# Mutations in a minibinder against pyridoxamine 5'-phosphate oxidase

Target sequence: MVHPIHLLSLWLEEEKVAGANYAQHAVLSTVDISGKPHARVVAIRDIQEDKIIFFTQKRTQKVTEINACSAVALTFWFERFQREVIIEGEAGLLSIEDNKRYWDTYPKWAQLRFCSYAPSSGLAIDNKQILQNIQLQLEQKYSNNPVPFSTDYCGVFVKPRRFVLYAYRLDELSDVWEYELHGCNWLKRRLSP

Starting binder sequence: MSGLSLKERAEKAIKIMEDILKGDFSPKERERRIDKHLKEFIRVWKEVVKSEKEEAPKLKEKMAKVSYLVSRELMKYDYNQ

Folding the sequences together gives this model.
Amino acid sequence: MVHPIHLLSLWLEEEKVAGANYAQHAVLSTVDISGKPHARVVAIRDIQEDKIIFFTQKRTQKVTEINACSAVALTFWFERFQREVIIEGEAGLLSIEDNKRYWDTYPKWAQLRFCSYAPSSGLAIDNKQILQNIQLQLEQKYSNNPVPFSTDYCGVFVKPRRFVLYAYRLDELSDVWEYELHGCNWLKRRLSP
Amino acid sequence: MSGLSLKERAEKAIKIMEDILKGDFSPKERERRIDKHLKEFIRVWKEVVKSEKEEAPKLKEKMAKVSYLVSRELMKYDYNQ
Repeated sequence: MVHPIHLLSLWLEEEKVAGANYAQHAVLSTVDISGKPHARVVAIRDIQEDKIIFFTQKRTQKVTEINACSAVALTFWFERFQREVIIEGEAGLLSIEDNKRYWDTYPKWAQLRFCSYAPSSGLAIDNKQILQNIQLQLEQKYSNNPVPFSTDYCGVFVKPRRFVLYAYRLDELSDVWEYELHGCNWLKRRLSP
Repeated sequence: MSGLSLKERAEKAIKIMEDILKGDFSPKERERRIDKHLKEFIRVWKEVVKSEKEEAPKLKEKMAKVSYLVSRELMKYDYNQ
């Protein structure tokens, strides 16, 4: 049986080649301690067989909620092919060593962009010019020097426990499959669309 | 990593999957054969998608067609067929 993470990888690359600029973005759903849900788009950095990784600012609502309740969902919507992947699982934080390793694989422009938003990400600011000024200052400061690792650079892993793959079709009935983790084995079931 | 060019690795991955797709296999056996080669296909596919080499546009087109056929095959069949 093919692992559902590989179907996700095929669909994601197909979506990119069809012209999607944000195919590797997903909606992350988290819950707070009282059970209230929150959601936002995250950029998926790495897809491994046993986990999906994105990076965010350490001091954000999503990180606070994951620390309090690890249950999360990721939703990919592939508009070009009209496909959906829902992933339910448990999130946790990467080690500082892992964060540094991923940071070092960023090009400088990505490191500078991240630093331009930290630690203010998700907080109110007076205007966009504040961010533009910070970005310019950082670009000048590090034009000839490496950008230091940011302690706000926070890796989050999601360990999948359930996948729902939905292939919408116009000319025939859609296919929907659920994969659910039972012990170390994935159980595959067809679902009604 | 193997000493083969991106083009050579892509063409090899394409041929393997094309041979599996057109082979006379049961759906379960075809899925098993796809699974055996799928990680390598995906690795090459991602590299081709990122590539700015002159040959990349044609490789992208051919791998996208094969990827679509592979992913459709994997979605088509019921469990325990």

The target was pyridoxamine 5'-phosphate oxidase from Legionellaceae, possibly a single domain of it. The site comprised its N-terminus (V2), the following helix (H6 to V17), strand residues including L165, W177 and R190, and nearby loops. The 81-residue binder covered this surface mainly with helices 2 and 3.

Nothing was measured in a laboratory: all structures and effects were computed predictions. Each mutant was made from, and compared with, the best design so far, called the incumbent.

## S71K and K76Q

In binder helix 3, S71 lay against target L10 and hydrogen-bonded to E14, while the backbone of K76 bonded to target R190. Scored against the incumbent, the mutant's predicted binding was judged far worse, and it was discarded. It could not be placed reliably on the target. Lysine may have been too long for the space serine occupied, although the two mutations were not tested separately.

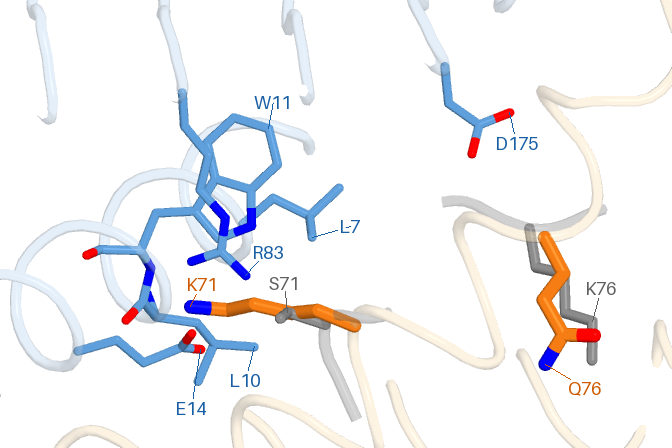
S71K and K76Q overlaid on the incumbent's pose, with old side chains gray, new ones orange, and target residues, including L10, W11 and E14, blue. Each close-up shows one of several predicted models, with close polar atoms joined by dashes; some don't hold up in repeat predictions, and the text doesn't count them.

## Y68H and M75A

Binder Y68 rested on target F81. Further along helix 3, M75 contacted target W11, L165, D175 and W177. The pair was a large predicted loss for binding and was dropped. H68 only grazed target E14 and R83, and A75 was left with a backbone hydrogen bond to target R190. Alanine probably could not fill the largely hydrophobic pocket that methionine had occupied, though the lost aromatic contact may also have mattered.

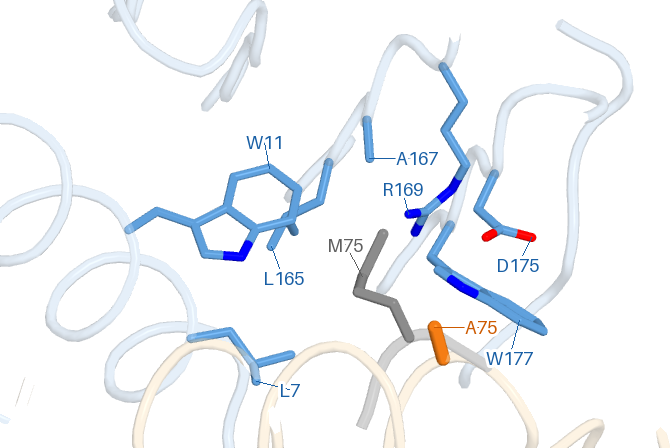
M75A among target residues including W11, L165, D175 and W177.

## K60R

K60, in binder helix 3, only just reached target V17. Scored against the target, K60R showed a gain in predicted affinity and became the incumbent. The arginine packed against V17. Its slightly longer side chain and flat end likely covered more of the valine, which suggested a benefit from packing, since the charge was unchanged.

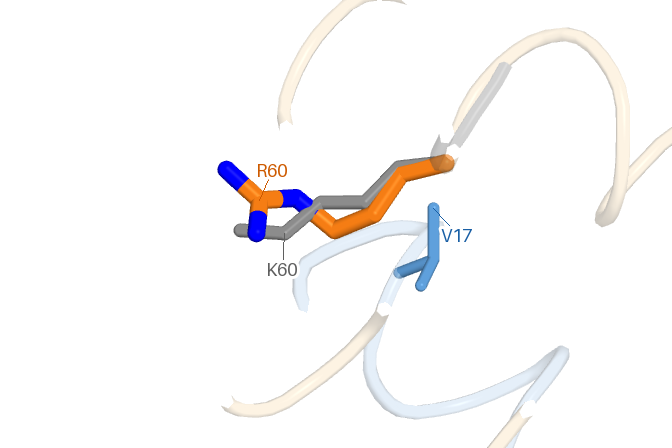
K60R beside target V17.

## V49E and L74T

V49 in binder helix 2 touched target K16 and V17, and L74 in helix 3 touched target V2 and L7. Modelled engagement of the target waned in this mutant, so the incumbent stayed. The new glutamate sat near target E13, and T74 kept target V2 but lost L7. Repulsion between the acids, reduced hydrophobic cover from the shorter threonine, or both could account for the result.

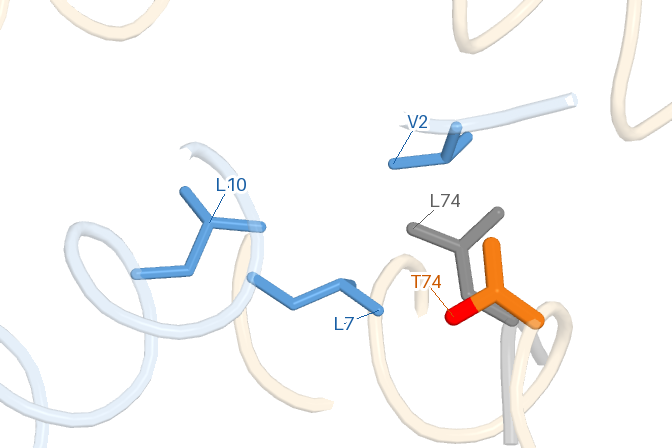
L74T with target V2, L7 and L10.

## D35Y, I42S and K46Y

Along binder helix 2, D35 contacted target V2, I42 sat on target H6, S9 and L10, and K46 leaned on target E13. Together the mutations were predicted to make the binder bind far worse, and none was kept. No dependable binding arrangement emerged. Serine plausibly removed hydrophobic support from the middle of the helix, but the two bulky tyrosines may also have fitted poorly.

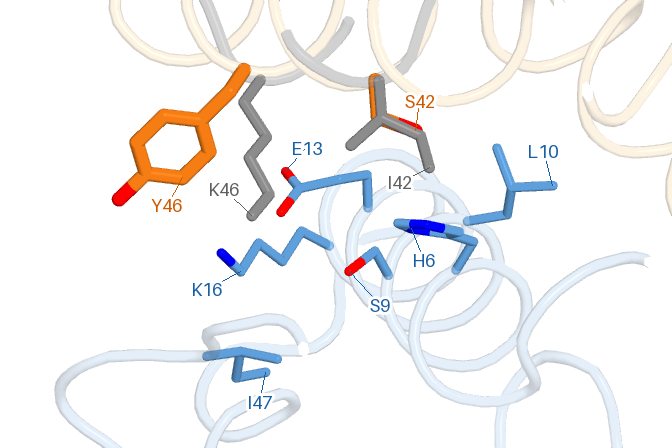
I42S and K46Y overlaid on the incumbent's pose, near target H6, S9, L10 and E13.

## K39E and L74M

Binder K39, in helix 2, lay on target H6 and formed a salt bridge with target E49, while L74 covered target V2 and L7. Applied to this binder, the pair was predicted to be highly detrimental to binding and was rejected. E39 still touched H6 but placed a negative charge beside target E49, and M74 no longer reached target L7. Turning an attraction into a repulsion was a likely cause, with altered packing a possible second.

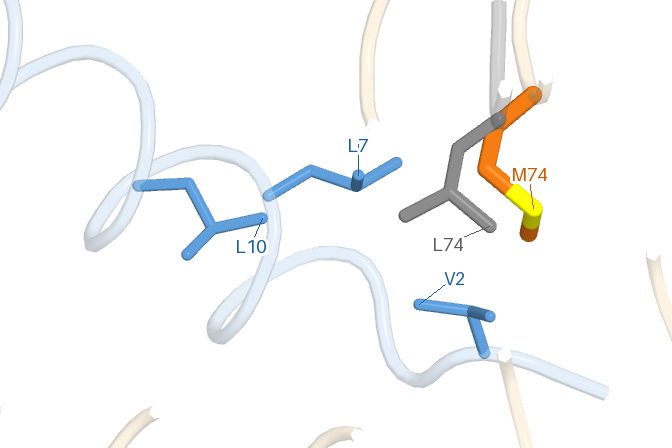
L74M with target V2, L7 and L10.

## A64R, Y68W and R72M

In binder helix 3, A64 and R72 made marginal contact with target V17 and R169, respectively, and Y68 rested on target F81. When the mutant was compared with the incumbent, its computed binding was judged far worse, and it was set aside. All three new side chains packed against those same partners. However, binder S71 lost its contacts with target L10 and R83, and binder D78 left target W177. Added bulk at positions 64 and 68 may have shifted the rest of the helix.

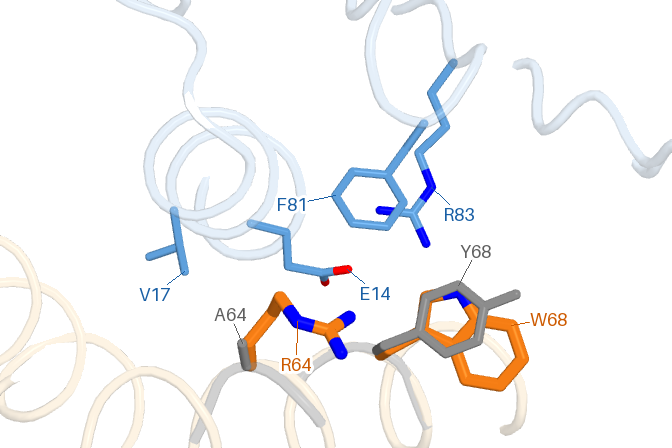
Y68W and A64R with target E14, V17, F81 and R83.

## W45F and S71T

W45 in binder helix 2 spanned target E13, E14 and V17. S71 touched target L10 and, in this incumbent, hydrogen-bonded to target E14 and R83. The pair was a predicted gain for binding, and both mutations were carried forward. F45 kept the tryptophan's partners, T71 packed against target W11, and binder A64 settled onto target V17. The smaller ring or threonine's extra methyl group may have allowed a closer fit, but neither was tested alone.

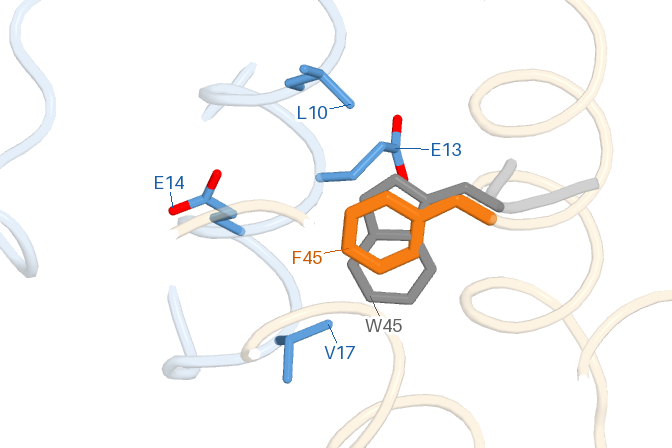
W45F with target L10, E13, E14 and V17.

## E31D, F45N and D78F

Binder E31, in helix 2, hydrogen-bonded to the backbone of target V2. F45 covered target E13, E14 and V17, and D78, in the binder's C-terminal loop, formed a salt bridge with target R190. Scoring this mutant against the target gave a large loss in predicted affinity, and the incumbent was retained. Its position on the target was uncertain. The mutations shortened a hydrogen-bonding side chain, removed a packing ring and eliminated a paired charge, any of which could have contributed.

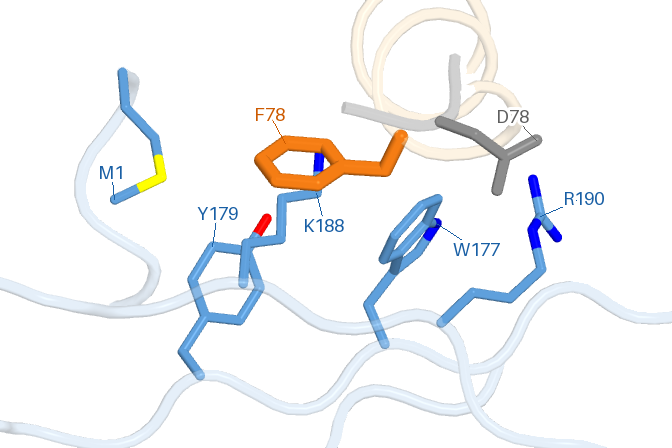
D78F overlaid on the incumbent's pose, near target W177, K188 and R190.

## S5P

S5, in a loop near the binder's N-terminus, had no consistent contact with the target. Predicted engagement by the S5P mutant persisted essentially unchanged, and the mutation was not adopted. Proline likewise stayed off the target, although binder Y68 gained a backbone hydrogen bond to target E14. The position was probably too remote for a stiffer backbone to matter.

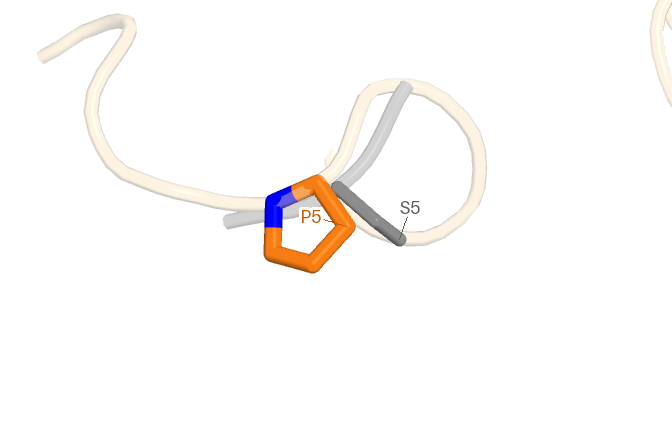
S5P, with no target residue near enough to be drawn.

## H37N, L38I and Y77N

In binder helix 2, H37 had no stable target contact, whereas L38 lay on target V2, H6 and L10. Binder loop residue Y77 skimmed target W177 and K188. These mutations were predicted to make the binder bind better, and all three entered the incumbent.

I38 kept target H6 and L10 but not V2, and the asparagines made no more contact than their predecessors. Elsewhere, binder T71 gained a hydrogen bond to target W11, and M75 exchanged target A167 for L7 and L165. A subtle reseating of helix 3 may have helped, but contacts at the mutated positions did not explain the gain.

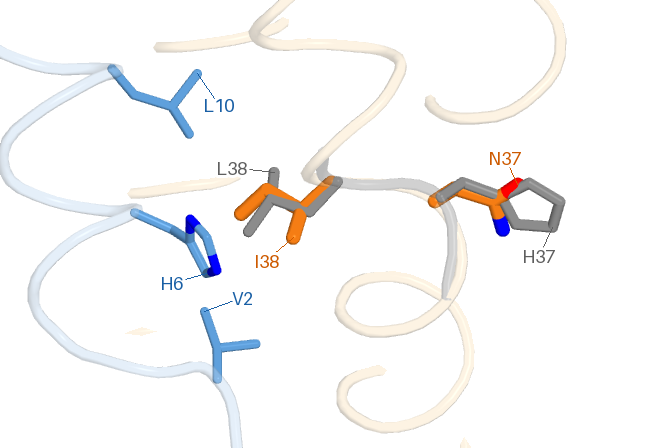
L38I and H37N with target V2, H6 and L10.

## F45E and M75L

Binder F45 lay across target E13, E14 and V17, and M75 reached target L7, W11, L165, D175 and W177. In this binder, the pair was predicted to be detrimental to binding and was not kept. E45 touched only target E13, and L75 only target W11 and W177. Glutamate was presumably a poor substitute for a ring beside two acids, and branched leucine seemed to lack methionine's reach.

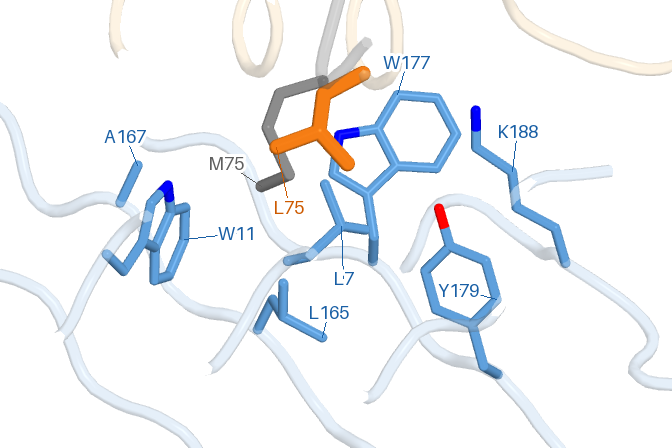
M75L among target residues including L7, W11, L165 and W177.

## S67Y

S67, in binder helix 3, sat against target E14 and hydrogen-bonded to it. Set against the incumbent, S67Y was judged far worse in predicted binding and was discarded. No trustworthy model of the complex was obtained. As this was a single mutation, the effect belonged to position 67, where a tyrosine ring probably could not fit so close to the target helix.

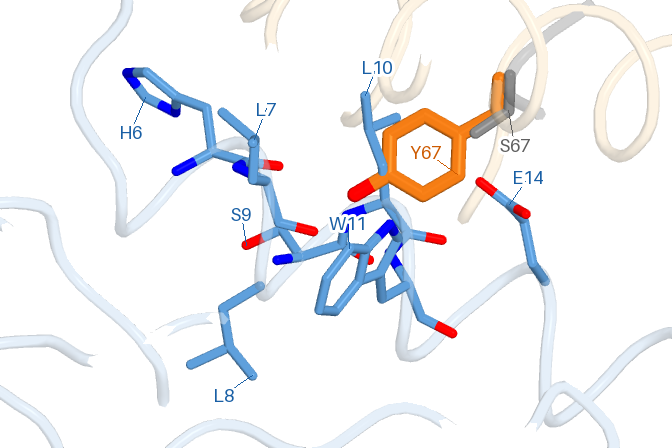
S67Y overlaid on the incumbent's pose, near target L7, L10, W11 and E14.

## D35E and K46Q

Binder D35 touched target V2, and K46 touched target E13. The pair was binding-neutral in the prediction, so the incumbent stood. E35 kept V2 and also reached target M1, hydrogen-bonding to its backbone, while Q46 stayed on E13. Unless the two effects cancelled, extra contact at the target's terminus added little, and position 46 did not need a positive charge.

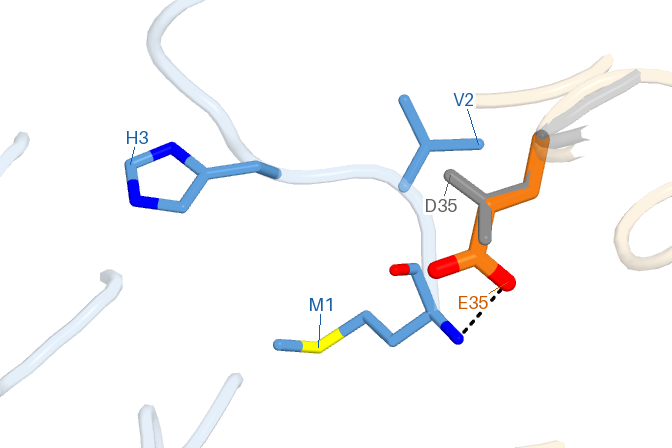
D35E with target M1, V2 and H3.

## F45H and L74Q

Binder F45 covered target E13, E14 and V17. L74 packed against target V2 and L7, with its backbone bonded to target K188. Evaluated against the target, the mutant showed a large loss in expected affinity and was rejected. It had no well-defined placement. Both mutations put polar groups against partly nonpolar surfaces, which likely made burial less favorable.

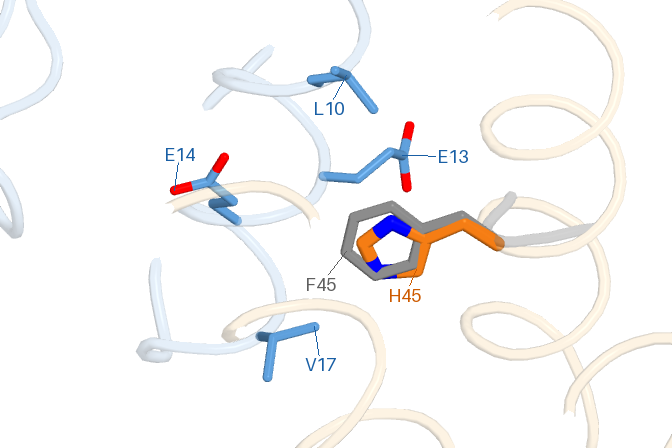
F45H overlaid on the incumbent's pose, near target L10, E13, E14 and V17.

## R60K and T71S

These mutations restored two starting residues. Binder R60 lay on target V17, and T71 contacted target L10 and W11, hydrogen-bonding to the latter. Modelled engagement of the target persisted at about the same level, and the incumbent was kept. K60 now packed against V17, and S71 held the bond to W11 without threonine's packing. Lysine apparently sufficed once it reached the valine, and the methyl group at position 71 seemed dispensable in this background.

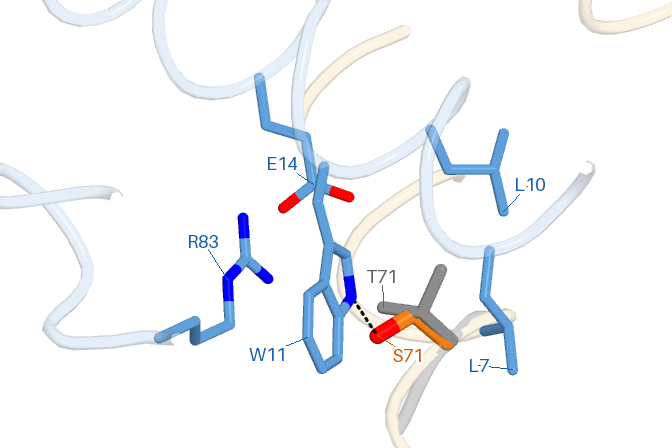
T71S with target L7, L10, W11, E14 and R83.

## R60Q

The only target partner of binder R60 was V17. R60Q was predicted to make the binder bind about equally well and was not carried forward. Glutamine also rested on V17, and binder K76 gained a backbone hydrogen bond to target R190. This supported the inference that contact with the valine mattered more than charge.

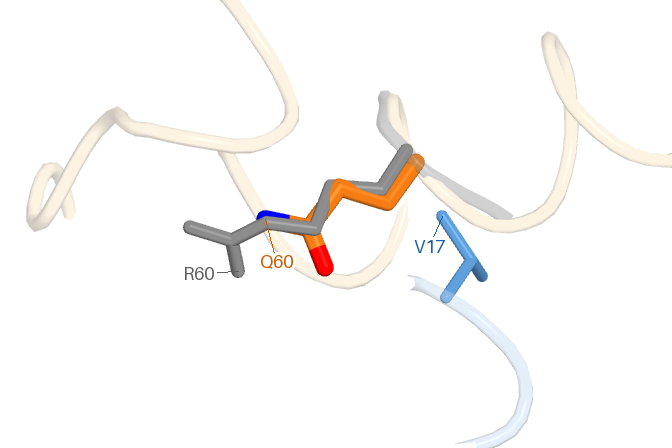
R60Q beside target V17.

## The final design

The best design carried H37N, L38I, W45F, K60R, S71T and Y77N. Its predicted binding was far better than that of the starting binder, and its interface was modelled with confidence.

Final binder sequence: MSGLSLKERAEKAIKIMEDILKGDFSPKERERRIDKNIKEFIRVFKEVVKSEKEEAPKLREKMAKVSYLVTRELMKNDYNQ

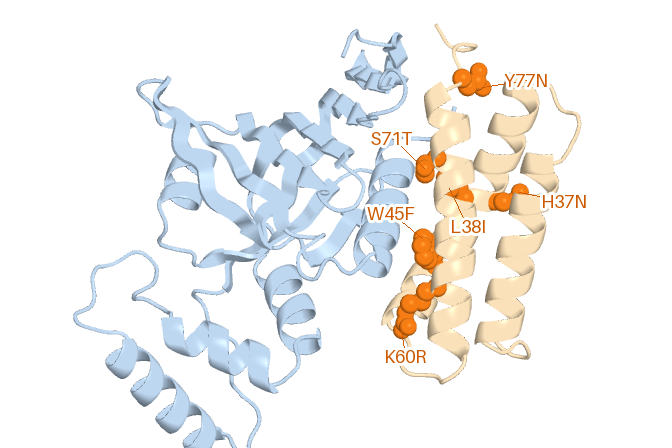
The whole final complex, with the target pale blue, the binder pale orange, and side chains that differ from the start as orange spheres.

## What the target wants from a binder

The predictions favored hydrophobic cover along the target's N-terminal segment: binder I38, F41 and I42 around target L10, a nonpolar ring at 45 over target E13, E14 and V17, and leucine at 74 against target V2 and L7. At binder position 75 they favored a long, flexible methionine reaching target W11, L165 and W177. Most of these preferences were inferred from combined mutations, and F41 was never varied.

Small hydroxyl-bearing residues suited the close approach of helix 3, with serine at 67 and threonine or serine at 71. Binder position 60 appeared to need only enough reach to cover target V17. The best design also kept salt bridges from binder K39 to target E49 and from binder D78 to target R190.

The predictions argued against bulk at binder position 67 and, less certainly, at 64, 68 and 71. They also disfavored mutants with acidic side chains near target E13, E14 or E49, or with polar or short replacements at binder positions 42, 45, 74 and 75.